Scientist: Which surface of the target, a bacterial NERD domain-containing protein, does this minibinder cover?

The target sequence is MESISGENGNLRGYIFELFVSSQICNFYGYGNVRINKEYKINGKHAEADVVLETNDDIYIVECKNVKTLPSMEVSLWMKTRVPIINSYYKSNNPDNKNIHHRLWVTGNIYPKDINRLDKFKCNNKKIDVDYLFGQSLDDFFYQKKQVFNLYRKVISPDYKKGQIPDFDL

The starting binder is MKIKIIFEKISDNEYELTINSKGFKFIFSAKRKNGKIEYYVKLKDPKGKTYSSKIKDFDEFLEFIEAILFILEEMEK

Predicted structure:
Amino acid sequence: MESISGENGNLRGYIFELFVSSQICNFYGYGNVRINKEYKINGKHAEADVVLETNDDIYIVECKNVKTLPSMEVSLWMKTRVPIINSYYKSNNPDNKNIHHRLWVTGNIYPKDINRLDKFKCNNKKIDVDYLFGQSLDDFFYQKKQVFNLYRKVISPDYKKGQIPDFDL
Amino acid sequence: MKIKIIFEKISDNEYELTINSKGFKFIFSAKRKNGKIEYYVKLKDPKGKTYSSKIKDFDEFLEFIEAILFILEEMEK
Repeated sequence: MESISGENGNLRGYIFELFVSSQICNFYGYGNVRINKEYKINGKHAEADVVLETNDDIYIVECKNVKTLPSMEVSLWMKTRVPIINSYYKSNNPDNKNIHHRLWVTGNIYPKDINRLDKFKCNNKKIDVDYLFGQSLDDFFYQKKQVFNLYRKVISPDYKKGQIPDFDL
Repeated sequence: MKIKIIFEKISDNEYELTINSKGFKFIFSAKRKNGKIEYYVKLKDPKGKTYSSKIKDFDEFLEFIEAILFILEEMEK
């Protein structure tokens, strides 16, 4: 596969968001799925890639299809998007649904950023945040082989080819 | 509402497969250039933004088409 900077990354990133939106109910239950949901509260704005609202739960998923997540993207999610979205639901959650923030990365997260994410979770125990990346995200989708096979098709094959068999898993 | 698929011969050297669903428009192109076939995919999203990519070979071209159709079918549920 030829690497096409910018546009190829944007297209495969968008396809990853569509893939997640199409499959997220298989893992968290039936509900209403929205893509690129905008949140506005107190003059602040945030956008979530995929949002699933079930009867009791709202899952807000940030989807990153990259080889290695830049530290700035971890900061944006952790320090900006999660707080804004969480604040929105403090005022806009009449059914008192449980709010779950998830960061799903196809590639790697730097060890120092894993430490930052774990510290953020520990320091904010009333906010349910979690993350999956690389092998742990692969394992999550592999629970359903058809889902995993499609996941492989929406990720750039070049950076994954030597780590996981191409098919027949 | 359903997935709409249109297959067109654009010229002797170019074929297009268009897949429309839920405001997403995917255009898969096969173009013959200099004795070689090049494969492309374009996406126009519901907001009108466009994205494109060149696909390496026919096997990956078919895999993308299959994956997109499955994703769009699942989104219809």

Colleague: Its strands and helix lie across a mostly helical patch, including target Leu11, Tyr14, Ile15, Leu18 and Leu150. The structures are models, so every effect on binding is a prediction too.

Scientist: Would mutating the binder's phenylalanine 64 to histidine weaken or strengthen binding?

Colleague: Weaken it greatly, most likely. From the binder's helix, Phe64 rests against target Arg12 and Ile15, while histidine makes no lasting contact. Its polar ring probably suits the greasy isoleucine poorly.

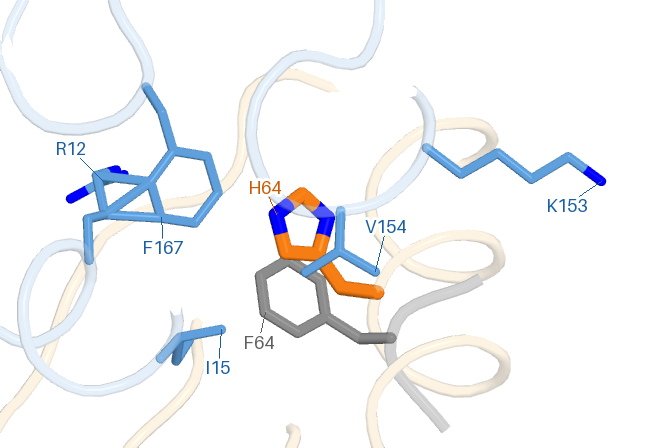
Phenylalanine 64 to histidine near target Arg12 and Ile15, with the old side chain gray, the new orange and target residues blue. The close-ups each come from a single predicted structure, whose polar contacts are dashed; the text goes by what most predictions agree on, which may be fewer bonds.

Scientist: Do aspartate 45 to histidine, phenylalanine 70 to methionine and glutamate 74 to leucine together disrupt association?

Colleague: Yes, severe disruption is predicted. Originally, Asp45 hydrogen-bonds to target Tyr14, Phe70 meets target Gln146 and Leu150, and Glu74 meets target Ser22. The variant has no reliable placement, and no single mutation can be blamed.

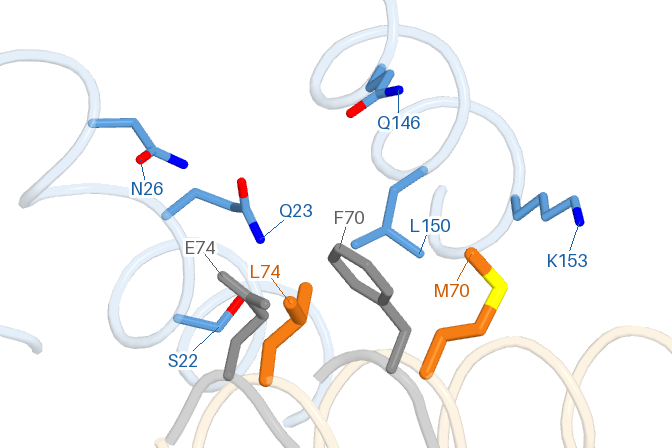
Phenylalanine 70 to methionine and glutamate 74 to leucine, near target Ser22, Gln146 and Leu150.

Scientist: Does phenylalanine 26 to leucine make a weaker or stronger partner?

Colleague: Much weaker, the models suggest. This strand residue only grazes target Ile15 and Leu18, yet with leucine the binder shifts, gaining some contacts but losing others at target Tyr14, Ser22 and Gln146. Perhaps the ring supports the binder's own shape.

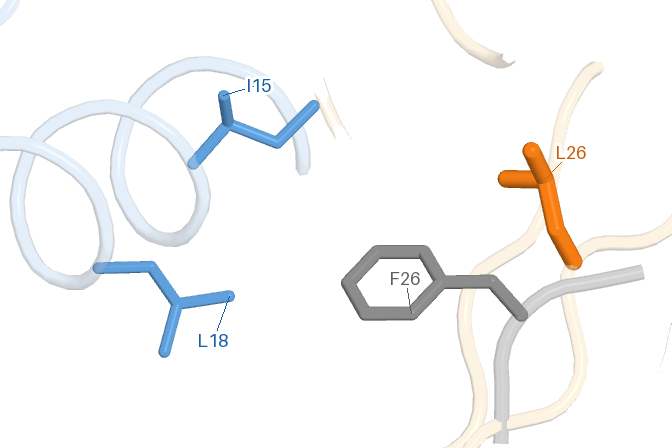
Phenylalanine 26 to leucine, beside target Ile15 and Leu18.

Scientist: With glutamate 63 to aspartate, would the binder hold on more firmly?

Colleague: Yes, more firmly, by prediction, making this the best design so far. The shorter side chain keeps its negative charge on the helix near target Lys153. Both versions merely brush that lysine, so contacts don't explain the gain.

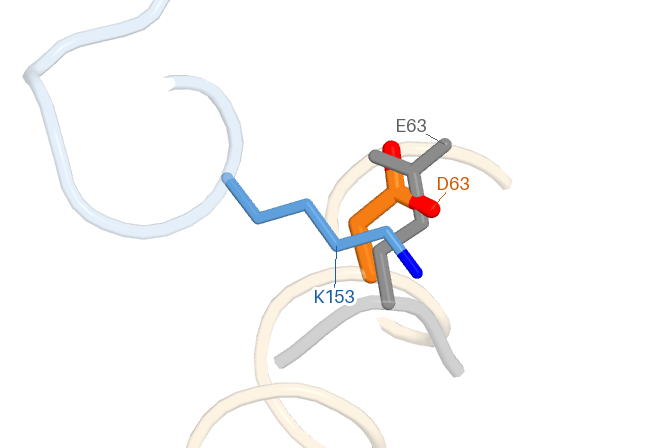
Glutamate 63 to aspartate, beside target Lys153.

Scientist: Building on that, would aspartate 45 to threonine bind weaker or stronger?

Colleague: Weaker, we would expect. Threonine still leans on target Tyr14 from the strand, but loses aspartate's hydrogen bond, which may be the cost here. Asp45 stays.

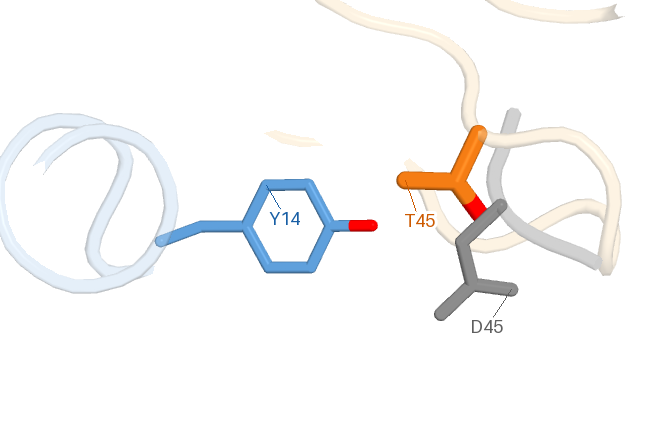
Aspartate 45 to threonine, beside target Tyr14.

Scientist: Is association disrupted by proline 46 to valine, glutamate 60 to aspartate and isoleucine 71 to valine?

Colleague: Yes, badly, in the prediction, with no dependable bound arrangement. Beforehand, the loop residue Pro46 skims target Tyr14, Glu60 forms a salt bridge with target Arg12, and Ile71 fits against target Leu18 and Phe19. Shortening those two helix side chains could leave both out of reach.

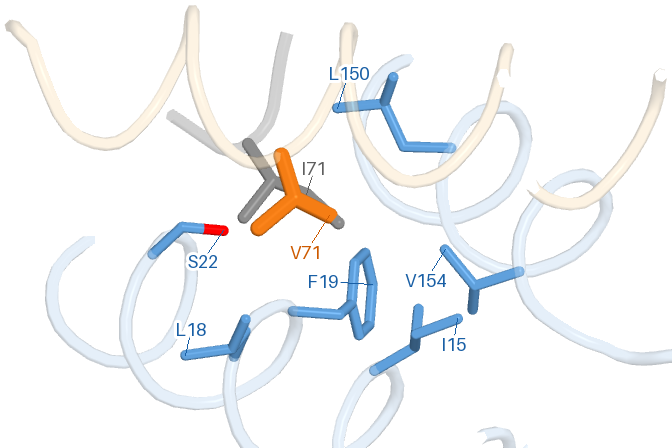
Isoleucine 71 to valine, near target Leu18 and Phe19.

Scientist: Is a variant with proline 46 to isoleucine, glutamate 60 to serine and phenylalanine 70 to methionine a weaker or stronger partner?

Colleague: Far weaker, as modeled. Ile46 still skims target Tyr14 and Met70 still meets target Leu150, but uncharged Ser60 loses the bridge to target Arg12. The binder also moves, breaking Asp45's hydrogen bond and Ser53's contact with target Leu11. The lost charge is one plausible cause.

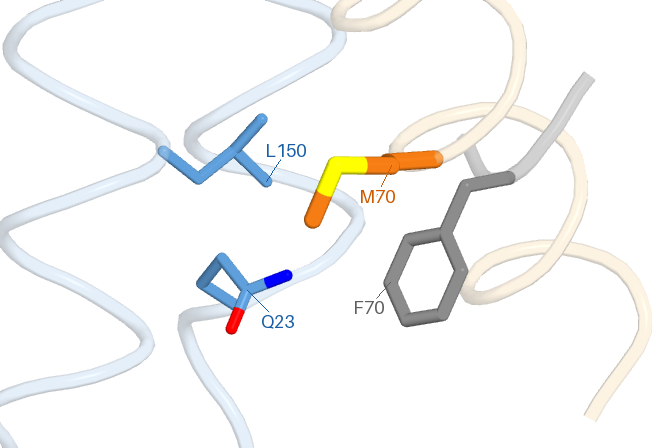
Phenylalanine 70 to methionine, near target Gln23 and Leu150.

Scientist: Would phenylalanine 24 to histidine, aspartate 63 to asparagine and alanine 67 to glycine tighten the hold?

Colleague: No, the predicted hold is about the same. On its strand, His24 keeps phenylalanine's contacts with target Tyr14 and Leu18 and adds a hydrogen bond to the tyrosine, while Asp45 loses its own. Asn63 settles against target Lys153 as Gly67 largely lets go. These trades may cancel, and none is kept.

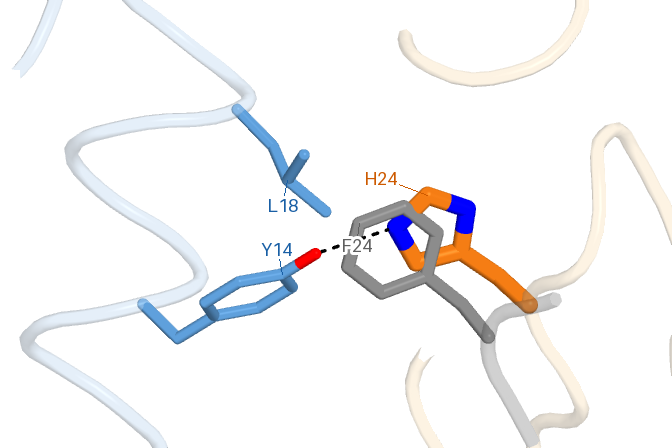
Phenylalanine 24 to histidine, beside target Tyr14 and Leu18.

Scientist: Would proline 46 to alanine, phenylalanine 70 to glutamine and isoleucine 71 to proline weaken or strengthen binding?

Colleague: Weaken it sharply, in all likelihood, and no convincing complex emerges. Phe70 and Ile71 normally cover target Leu150, Leu18 and Phe19. Glutamine is polar and proline tends to break helices, so either could spoil that packing, though Ala46 may contribute.

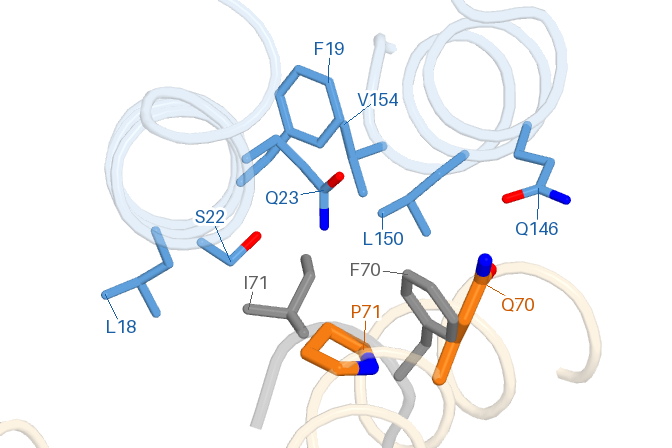
Isoleucine 71 to proline and phenylalanine 70 to glutamine, overlaid on the earlier design's pose near target Leu18, Phe19 and Leu150.

Scientist: Does lysine 42 to aspartate disrupt association?

Colleague: No, predicted association is essentially unaffected. Neither side chain engages the target steadily from this strand position, which probably explains why reversing the charge matters so little. Lys42 remains.

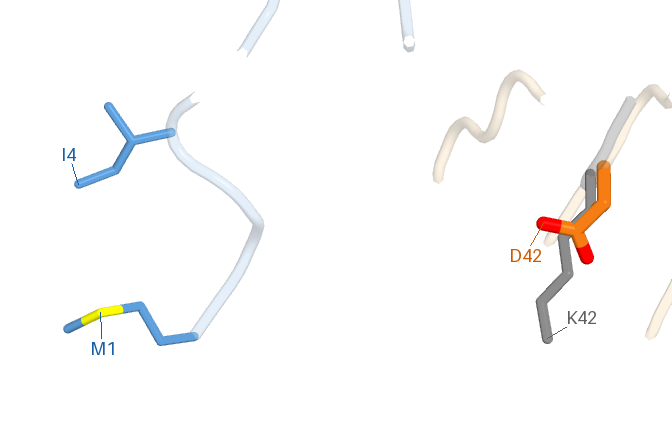
Lysine 42 to aspartate, with target Met1 and Ile4.

Scientist: Does serine 52 to glycine give a weaker or stronger partner?

Colleague: Apparently neither, going by the models. In the best design so far, this strand serine only brushes target Glu7, Asn8 and Leu11, among others, and glycine does much the same. The hydroxyl seems dispensable, but the mutation isn't adopted.

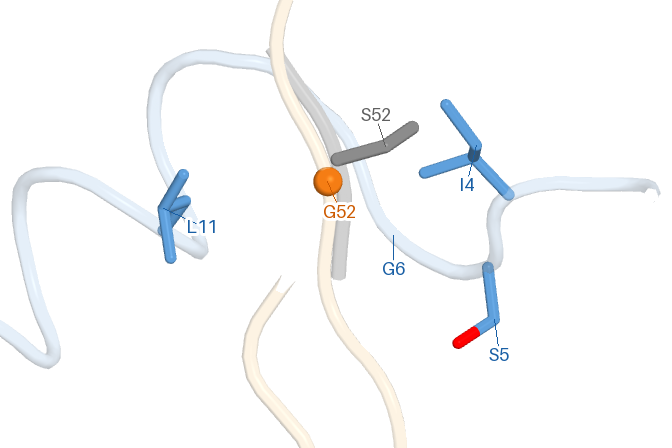
Serine 52 to glycine, near target Ile4, Gly6 and Leu11.

Scientist: With phenylalanine 24 to arginine, serine 52 to alanine and phenylalanine 64 to methionine, would the grip be firmer?

Colleague: Yes, a firmer grip is predicted, and all three carry forward. Arginine's long chain preserves packing on target Tyr14 and Leu18, and it hydrogen-bonds to the tyrosine as Asp45 stops doing so. Ala52 touches only lightly. Met64 gives up target Arg12 but keeps a nonpolar contact with target Ile15. Since histidine at 24 made the same bond in a variant that gained nothing, that bond alone may not explain this.

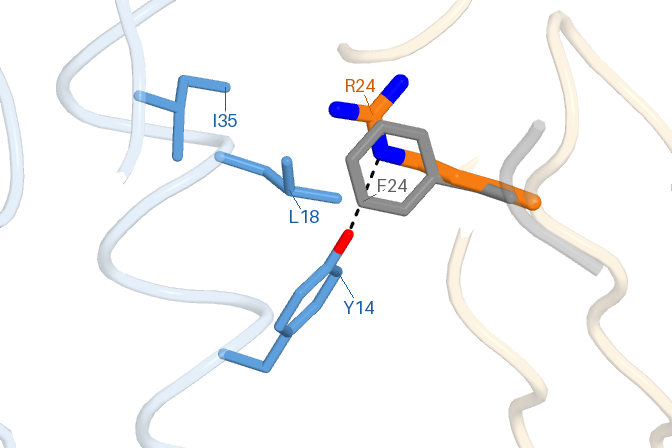
Phenylalanine 24 to arginine, near target Tyr14, Leu18 and Ile35.

Scientist: Would adding leucine 43 to alanine, lysine 54 to glutamate and isoleucine 55 to methionine weaken or strengthen binding?

Colleague: Strengthen it, most likely, giving a new best design so far. Among these strand residues, Ala43 keeps target Tyr14 but releases target Leu11, position 54 stays out of contact, and Met55 newly grazes target Leu11 and Arg12. Meanwhile Phe26 now presses on target Tyr14 and Ile15, and Ala52 reaches target Ile4. The smaller alanine may allow closer seating, though its effect isn't isolated.

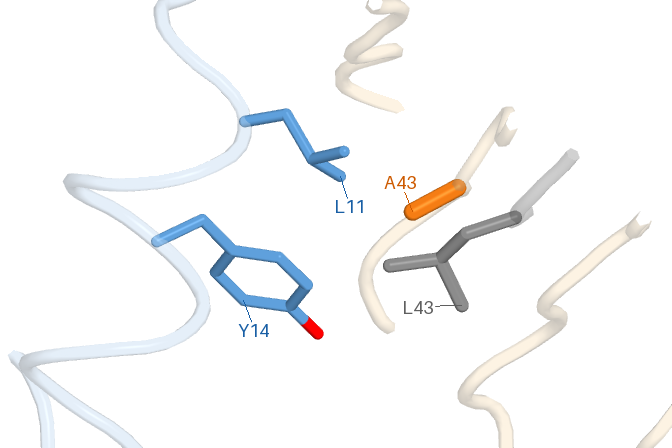
Leucine 43 to alanine, beside target Leu11 and Tyr14.

Scientist: Do threonine 50 to isoleucine, methionine 64 to lysine and glutamate 66 to lysine disrupt association?

Colleague: Yes, association is expected to suffer. Thr50 hydrogen-bonds to target Asn8 and, backbone to backbone, to target Gly9, and isoleucine loses both bonds. Lys64 still meets target Ile15, but the salt bridges from Glu66 to target Lys153 and from Glu60 to target Arg12 disappear. Added positive charge plausibly repels these basic residues, and the variant is dropped.

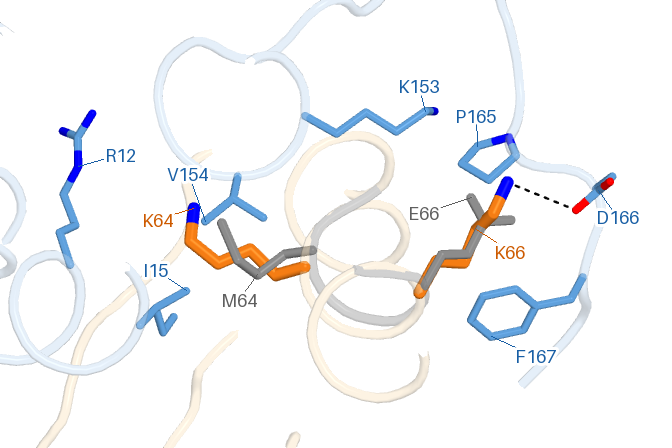
Methionine 64 to lysine and glutamate 66 to lysine, near target Arg12, Ile15 and Lys153.

Scientist: Do alanine 43 to serine, isoleucine 71 to histidine and glutamate 74 to histidine make a weaker or stronger partner?

Colleague: Much weaker, the prediction indicates, with no trustworthy pose. Ala43 ordinarily contacts target Tyr14, Ile71 covers target Leu18, Phe19 and Leu150, and Glu74 just skims target Ser22 and Gln23. Polar replacements at the two nonpolar contacts are the likelier culprits.

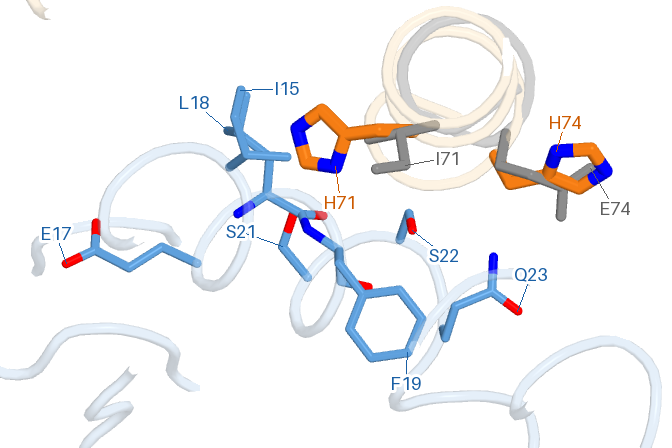
Isoleucine 71 to histidine and glutamate 74 to histidine, overlaid on the earlier design's pose near target Leu18, Phe19 and Ser22.

Scientist: Which design is best overall?

Colleague: The one combining Arg24, Ala43, Ala52, Glu54, Met55, Asp63 and Met64. It is predicted to bind far better than the starting design, with a confidently modeled interface.

Its sequence is MKIKIIFEKISDNEYELTINSKGRKFIFSAKRKNGKIEYYVKAKDPKGKTYASEMKDFDEFLDMIEAILFILEEMEK

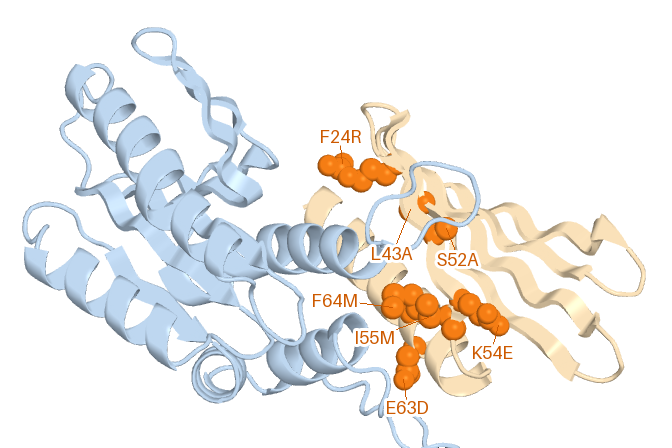
The final complex, with the target pale blue, the binder pale orange and side chains that differ from the start as orange spheres.

Scientist: So what does this target want from a binder?

Colleague: The predictions favor a nonpolar center, with binder Phe26, Met64 and Ile68 against target Ile15, and binder Phe70, Ile71 and Met75 covering target Leu18, Phe19 and Leu150 between them. Binder Val41 and Tyr51 cover target Leu11, while target Tyr14 suits a small residue at 43 and a hydrogen-bonding partner such as Arg24. Around the edge, the models favor Thr50 bonding to target Asn8 and Gly9, and acidic residues at 60, 63 and 66 facing target Arg12 and Lys153.

They argue against leucine at 26, histidine at 64 and threonine at 45. Lysines near the target's basic residues and smaller or polar replacements for Ile71 also look best avoided, though that evidence comes only from combined mutations.